The target was a TIGR03792 family protein from Actinomycetota, or possibly one domain of it.

Target sequence: MNYSYVNGERRPVEVLIFQMDPAVVDEFITIDHEVWTLGEALMSSLSRIPFLSKEVWLDDSKPGEVTLVFVWDTQEEWDAVGETAFQQELQALFDSRFPHPIQLVRALHEESQMGIHRVTRFERID

Starting nanobody (VHH) binder, numbered sequentially along the chain: QVQLQESGGGLVQAGGSLRLSCAASGSDGPPLWMGWYRQAPGKQREFVAISLDDYGIYAGSVKGRFTISRDNAKNTVYLQMNSLEPEDTAVYYCNVIDDDDQYWGQGTQVTVSA

Computed backbone of the complex, before any changes:
């Protein structure tokens, strides 16, 4: 069987939607990966990234809109990625490498204590 | 596969200095992120310093005393450790990210005597 099915999990989901100049979207995707995604992997004393997955989505009908989708392992792990000196250094590095305006349009999870959670996942594994 | 070899550890008196080196082999060029972690007996491994190009990030406990640097022609990262304290005693591990995979060295012992 080339499929996996997981049931009964409670994985917090984070969705961030940004607006930027359409001309810099490809640059954003590159710098976000090199600085944020990989830099956060180096933060962990367990030598792993603090989330299970991170995806970048584009909507052809909305040029310059970039959606980030995170599936976190636990809420506690996500809460621990708070504003630390390390996170501030990553932000400073990102800003220096990507000196373009970004506007946060929407954060699906941030404003409530009622988070979106992934409960099941069915996946083709090859 | 990337292989990492640390060197430069040893025994030093408090206030002294050591320079650690970590050479990466098996990569197509210098790894993107290179850095150092340490683990003291009975403690969890902790972050010390990492670099992306010329930009270095340091743990608060070593900032101002330790300096990370790179020689990309040799695929080598260095950790200059000054003003060493007994609390710096640990096994120091090199860590790199290359092709989105994370690699670790075998570690080099640093012992700082009072």
């Amino acid at each position: 069987m080339n499929y996996s099915y997981v049931n009964g999990e409670r994985r917090p989901v984070e969705v961030l939607i940004f607006q930027m100049d359409p001309a810099v979207v490809d640059e954003f995707i590159t710098i976000d990966h090199e600085v944020w995604t990989l830099g956060e992997a180096l933060m962990s004393s367990l030598s792993r990234i603090p989330f299970l997955s991170k995806e970048v989505w584009l909507d052809d009908s909305k040029p310059g809109e970039v959606t980030l989708v995170f599936v976190w392992d636990t809420q506690e792990e996500w809460d621990a990625v708070g504003e630390t000196a390390f996170q501030q250094e990553l932000q400073a590095l990102f800003d220096s490498r990507f000196p373009h305006p970004i506007q946060l349009v929407r954060a699906l999870h941030e404003e409530s204590q009622m988070g979106i959670h992934r409960v099941t996942r069915f996946e083709r594994i090859d | 596969q990337v292989q990492l070899q640390e060197s430069g550890g040893g025994l030093v008196q408090a206030g002294g200095s050591l320079r650690l080196s970590c050479a990466a082999s098996g990569s197509d060029g210098p790894p993107l992120w290179m850095g150092w972690y340490r683990q003291a007996p009975g403690k969890q491994r902790e972050f010390v310093a990492i670099s992306l190009d010329d930009y270095g990030i340091y743990a608060g406990s070593v900032k101002g005393r330790f300096t990370i640097s790179r020689d990309n022609a040799k695929n080598t990262v260095y950790l200059q450790m000054n003003s060493l304290e007994p609390e710096d005693t640990a096994v120091y591990y090199c860590n790199v990210i290359d092709d989105d995979d994370q690699y670790w060295g075998q570690g080099t012992q640093v012992t700082v005597s009072a």

All structures and binding outcomes described here were computed by structure prediction, and none was measured.

## Variant 1: Y58S

Binder Tyr58, in CDR2, had no stable contact with the target. With Y58S, the binder was predicted to grip about as tightly as the starting design, which remained the running best. Ser58 made no stable contact either. Although some contacts shifted elsewhere, the aromatic ring appeared dispensable.

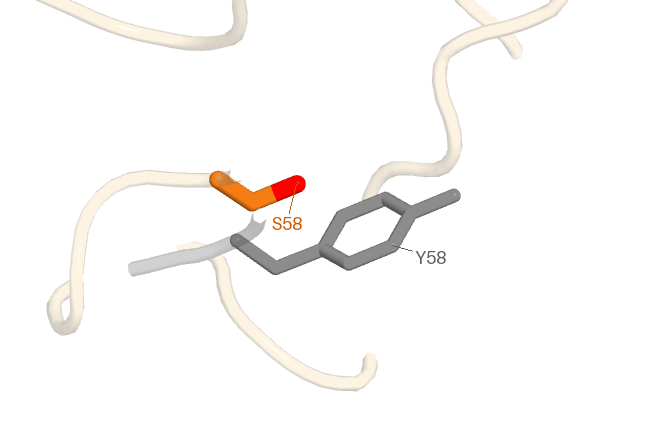
Y58S, with the old side chain in gray and the new in orange; target residues, blue in the close-ups, are too distant to be drawn here. The close-ups each come from a single predicted structure, whose polar contacts are dashed; the description keeps to bonds found in a majority of the models.

## Variant 2: L52F+Y55E

In the binder's CDR2, Leu52 and Tyr55 both rested on target Leu93, and Tyr55 hydrogen-bonded to target Glu89. L52F+Y55E was predicted to leave binding essentially unchanged and was not kept. Phe52 extended to target Glu34, Val35 and Arg97, while Glu55 retained Leu93 but lost the hydrogen bond. Broader packing at one position may have offset a loss at the other.

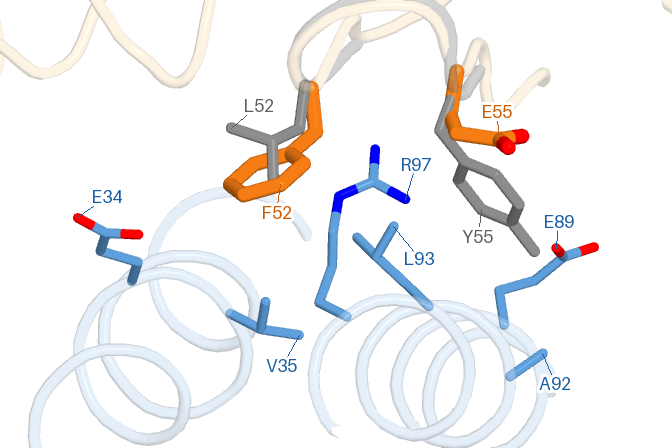
L52F+Y55E with target Glu34, Val35, Glu89, Ala92, Leu93 and Arg97.

## Variant 3: D53Y+I57P

Binder Asp53 formed a salt bridge with target Arg97, and binder Ile57 lay against target Phe86 and Glu89. The prediction placed D53Y+I57P below the running best. Tyr53 exchanged the salt bridge for a hydrogen bond to target Glu34 and packing against Leu93 and Arg97, while Pro57 kept only Phe86. The lost charge pair or proline's backbone constraint could have been responsible.

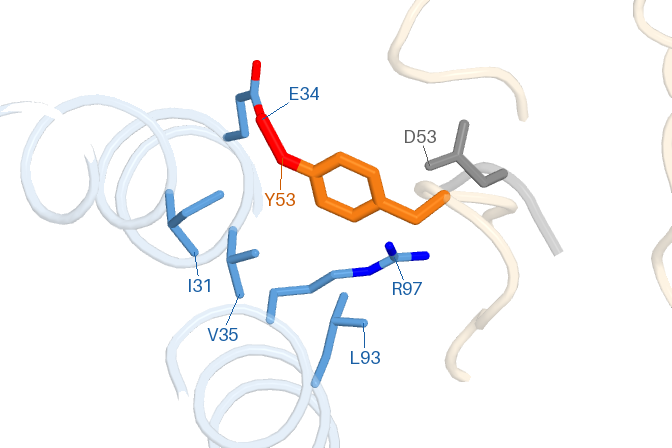
D53Y with target Ile31, Glu34, Val35, Leu93 and Arg97.

## Variant 4: L52H+Y55V

This pair replaced binder Leu52 and Tyr55, which shared target Leu93, with Tyr55 also bonding to Glu89. Variant L52H+Y55V was modelled as a weakened binder. Both new side chains still touched Leu93, but the Glu89 hydrogen bond and binder Asp53's salt bridge to target Arg97 disappeared. Unlike variant 2, it gained no contacts that might have compensated.

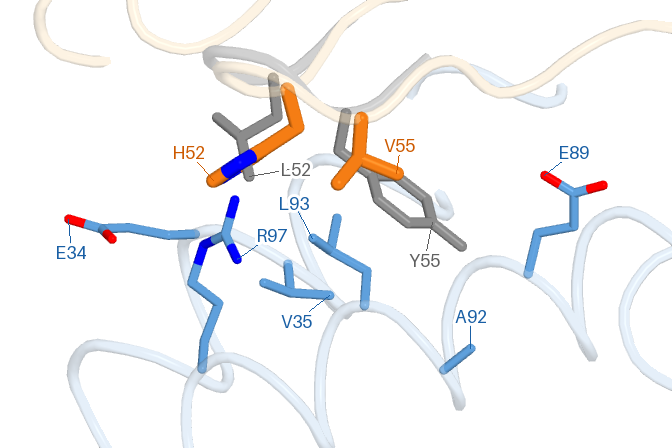
L52H+Y55V with target Glu34, Val35, Glu89, Ala92, Leu93 and Arg97.

## Variant 5: L52K

Binder Leu52 touched only target Leu93. Once L52K was made, the binder was expected to hold the target about as firmly as the running best, which stayed in place. Lys52 lay along target Glu34, Val35 and Leu93 and formed a salt bridge with Glu34. The cost of stripping water from its charge may have cancelled the gain.

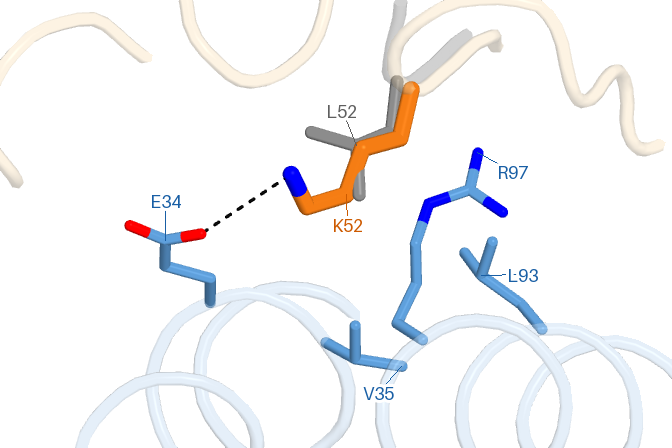
L52K with target Glu34, Val35, Leu93 and Arg97.

## Variant 6: D53R+D100S

Binder Asp53 paired with target Arg97, while Asp100, in CDR3, lay against target His33 and hydrogen-bonded to it. Against the running best, D53R+D100S was predicted to give a poorer binder. Arg53 bridged to target Glu34 but brought positive charge close to Arg97. Ser100 lost hold of His33, which bonded to binder Asp99 instead. Either mutation could explain the decline.

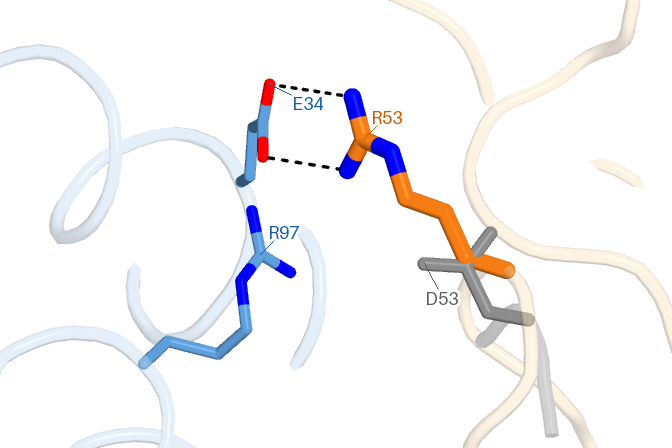
D53R with target Glu34 and Arg97.

## Variant 7: Y58S+D98H

Neither binder Tyr58 nor Asp98, in CDR3, touched the target consistently. The prediction put Y58S+D98H above the running best, and both mutations were carried forward. The new residues made no stable contacts either. Elsewhere, binder Leu52 reached target Arg97, and Tyr55's hydrogen bond moved to the Glu89 backbone. Because Y58S alone had been neutral, D98H or the combination probably mattered, but the contacts did not reveal why.

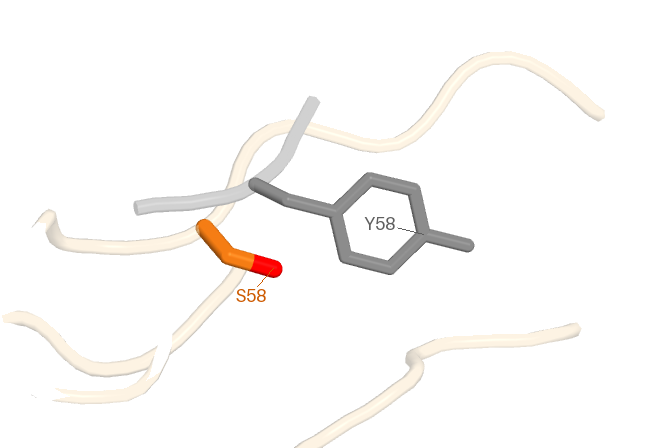
Y58S, with no target residue near enough to be drawn.

## Variant 8: L52Y+D53S

Binder Leu52 now touched target Leu93 and Arg97, and Asp53 retained its salt bridge to Arg97. Variant L52Y+D53S was computed to be equivalent to the running best and was not adopted. Tyr52 hydrogen-bonded to target Glu34 and covered Val35, Leu93 and Arg97, whereas Ser53 only grazed Arg97. The salt bridge thus seemed replaceable, at least when the neighboring residue added contacts.

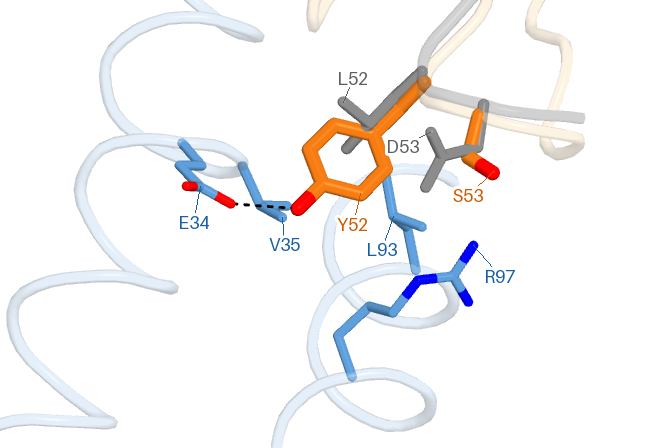
L52Y+D53S with target Glu34, Val35, Leu93 and Arg97.

## Variant 9: Y55F

Binder Tyr55 hydrogen-bonded to the backbone of target Glu89 and leaned on Leu93. With Y55F, the binder was predicted to grip more tightly, and this variant became the running best. Phe55 settled against target Glu89, Leu90 and Leu93, although binder Lys63 lost its salt bridge to Glu89. Removing the hydroxyl probably let the ring fit this largely nonpolar helical surface better.

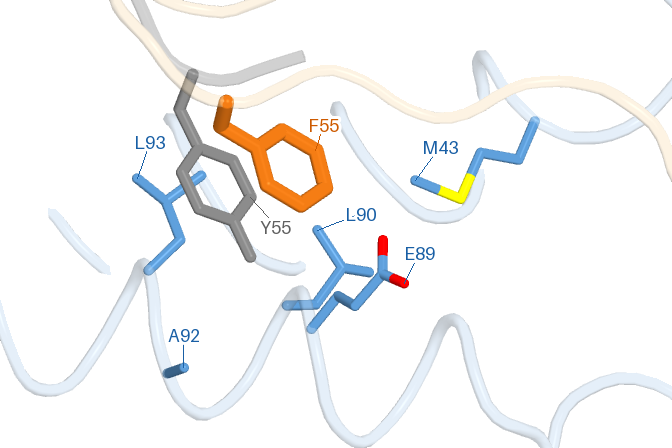
Y55F with target Met43, Glu89, Leu90, Ala92 and Leu93.

## Variant 10: F55Y+N95Q

Binder Phe55 contacted target Glu89, Leu90 and Leu93, while Asn95, in CDR3, only brushed target Leu42. F55Y+N95Q was predicted to bind less well than the running best. Tyr55 regained its backbone hydrogen bond, and binder Lys63 its salt bridge, but the ring left Leu90. Gln95 remained marginal, and binder Asp100 lost its packing against target His33. The result agreed with a preference for phenylalanine, though N95Q may have contributed.

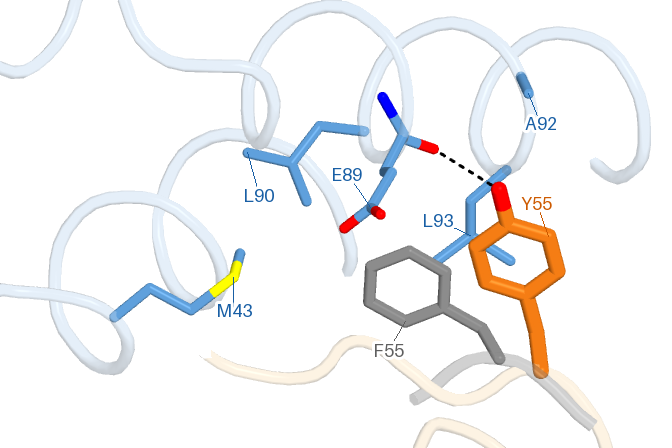
F55Y with target Met43, Glu89, Leu90, Ala92 and Leu93.

## Variant 11: D100T

Binder Asp100 sat against target His33 and hydrogen-bonded to it. The prediction placed D100T far below the running best. Thr100 had no lasting contact with the target. This single mutation suggested that the carboxylate was an important anchor for CDR3, one that a neutral hydroxyl could not replace, as Ser100 had also hinted.

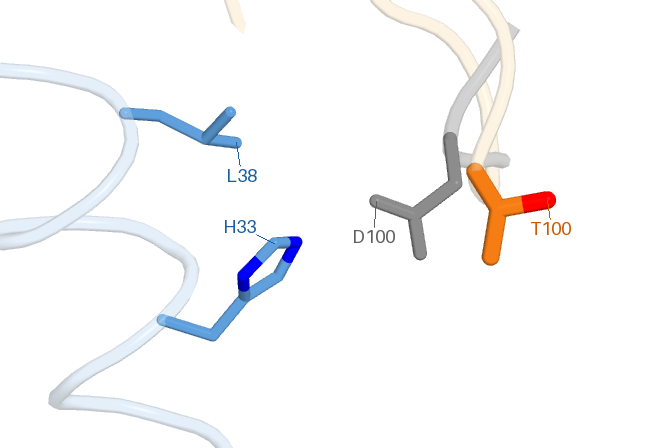
D100T with target His33 and Leu38.

## Variant 12: I50T+L52M

In the running best, binder Ile50 of CDR2 touched target Leu42 and Met43, and Leu52 touched Leu93. Variant I50T+L52M was modelled as an improved binder, and both mutations were retained. Thr50 made only slight contact with Met43, but Met52 spanned target Glu34, Val35, Leu93 and Arg97. Binder Trp33 gained Met43, and Lys63 again paired with target Glu89. Flexible methionine may have fitted well, or the smaller threonine may have made room for Trp33; neither was tested alone.

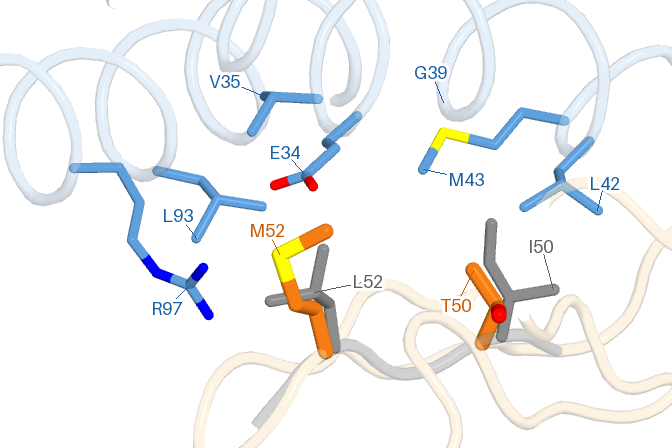
I50T+L52M with target Glu34, Val35, Gly39, Leu42, Met43, Leu93 and Arg97.

## Variant 13: I97F

Binder Ile97, in CDR3, rested against target Leu42. Once I97F was made, the binder was expected to grip more loosely than the running best. Phe97 contacted target Leu38 instead, and binder Asp100 no longer lay closely against target His33. The larger ring may have displaced the loop from its preferred position.

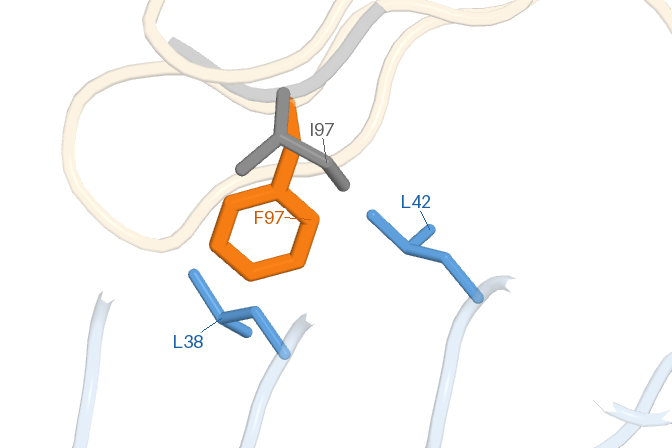
I97F with target Leu38 and Leu42.

## Variant 14: W33H+D53W

Binder Trp33, in CDR1, hydrogen-bonded to the backbone of target Glu34 and nestled among Leu38, Gly39, Leu42, Met43 and Leu93. Binder Asp53 paired with target Arg97. W33H+D53W was predicted to leave a much poorer binder. The new histidine kept the hydrogen bond but lost Gly39, Leu42 and Leu93. Trp53 took over target Glu34 and Arg97 from binder Met52, without a salt bridge. An underfilled hydrophobic site and crowding in CDR2 were both plausible causes.

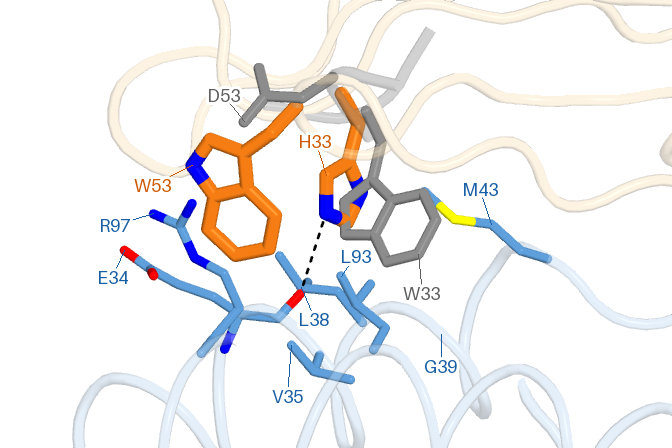
W33H+D53W with target Glu34, Val35, Leu38, Gly39, Met43, Leu93 and Arg97.

## Variant 15: W33V+D100Q

These mutations replaced binder Trp33, which held the Glu34 backbone and the target surface around Leu38 and Leu42, and binder Asp100, the partner of target His33. The prediction put W33V+D100Q far below the running best. The complex could not be modelled reliably, so no new contacts were assigned. Valine lacks tryptophan's bulk and side-chain hydrogen-bond donor, and glutamine lacks aspartate's charge, so both anchors were probably compromised.

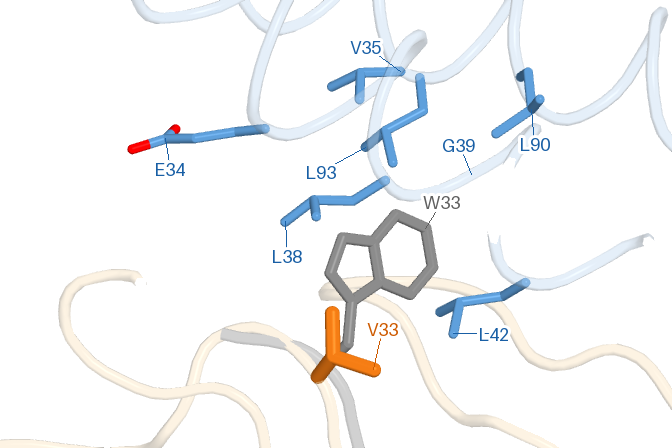
W33V with target Glu34, Val35, Leu38, Gly39, Leu42, Leu90 and Leu93.

## Variant 16: M52W

Binder Met52 lay across target Glu34, Val35, Leu93 and Arg97. Variant M52W was computed to be a weaker binder than the running best. Trp52 touched the same residues, so the contacts did not account for the difference. Phenylalanine and tyrosine had appeared tolerable in earlier pairs, but the larger indole may have fitted less comfortably than methionine.

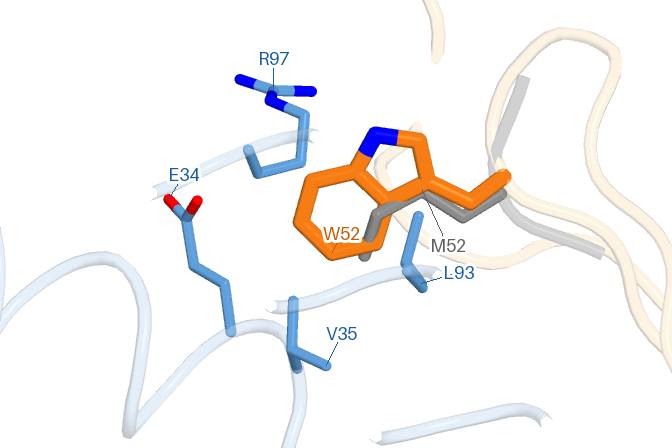
M52W with target Glu34, Val35, Leu93 and Arg97.

## Variant 17: I57L+I97L

Binder Ile57 contacted target Met43, Phe86, Glu89 and Leu90, and binder Ile97 contacted Leu42. With I57L+I97L, the predicted grip was looser than that of the running best. Leu57 lost Met43 and Leu90, while Leu97 kept Leu42 and added Leu38. Binder Trp33 and Phe47 also withdrew from Met43. Since hydrophobicity hardly changed, side-chain shape probably mattered at one or both positions.

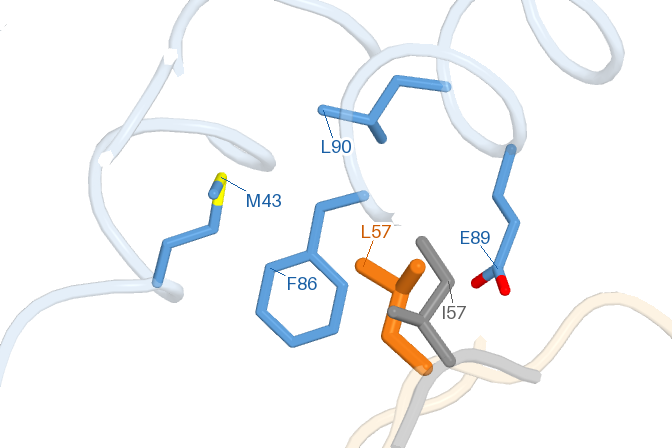
I57L with target Met43, Phe86, Glu89 and Leu90.

## Variant 18: I97K

Binder Ile97 made a nonpolar contact with target Leu42. Against the running best, I97K was predicted to give a far poorer binder. Lys97 still touched Leu42, but binder Asp100 lost both its hydrogen bond and its packing with target His33, and Met52 left Arg97. A charge beside this hydrophobic surface was probably unfavorable and may have unsettled CDR3.

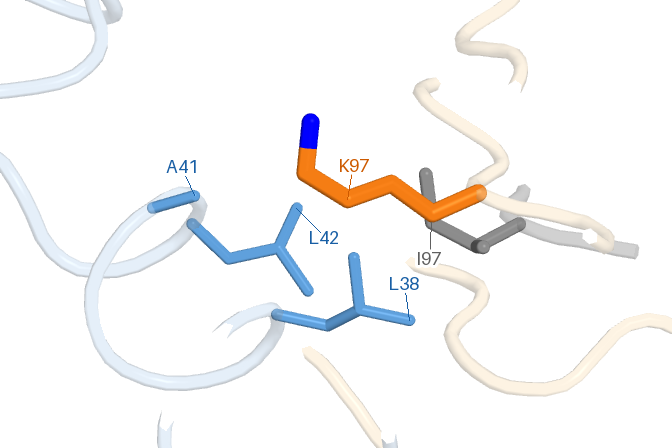
I97K with target Leu38, Ala41 and Leu42.

## Overall design and target preferences

The best design was variant 12, which carried I50T+L52M+Y55F+Y58S+D98H. It was predicted to bind far better than the starting nanobody, and its interface was modelled with confidence.

Final sequence: QVQLQESGGGLVQAGGSLRLSCAASGSDGPPLWMGWYRQAPGKQREFVATSMDDFGISAGSVKGRFTISRDNAKNTVYLQMNSLEPEDTAVYYCNVIHDDDQYWGQGTQVTVSA

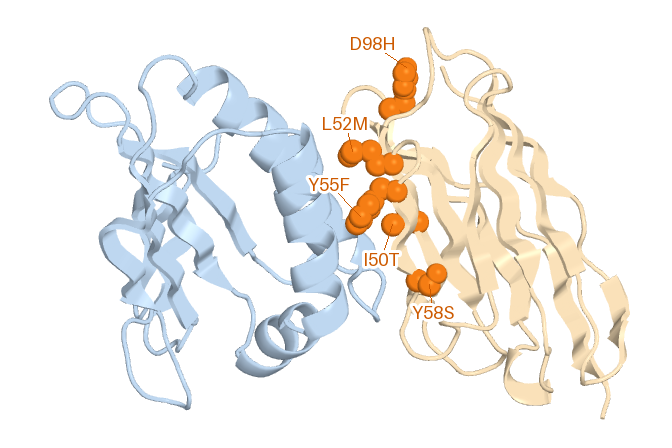
The final complex, with the target in pale blue, the binder in pale orange and side chains that differ from the start as orange spheres.

The predictions favored a binder that covered the target's nonpolar helical surface and secured polar contacts around it. Binder Trp33 supplied a large ring against target Leu38, Gly39, Leu42, Met43 and Leu93, plus a hydrogen bond to the Glu34 backbone. Both its replacements fared very poorly, though each came with another mutation. The clearest polar requirement was binder Asp100 opposite target His33.

Around these anchors, the predictions favored phenylalanine over tyrosine at binder position 55, beside target Glu89 and Leu93. They also favored isoleucine at 57, against Met43, Phe86 and Leu90, and at 97, against Leu42. Position 52 accepted varied side chains, with methionine, introduced alongside Thr50, in the best design. Binder Asp53 complemented target Arg97 but appeared less essential. The framework residues Tyr37, Phe47 and Lys63 also contacted the target, but were never varied.

The predictions argued against shrinking binder Trp33, neutralizing Asp100, placing a positive charge or an aromatic ring at 97, or putting tryptophan at 52. An added salt bridge or hydrogen bond did not by itself ensure better predicted binding, and close nonpolar fit appeared to count for more.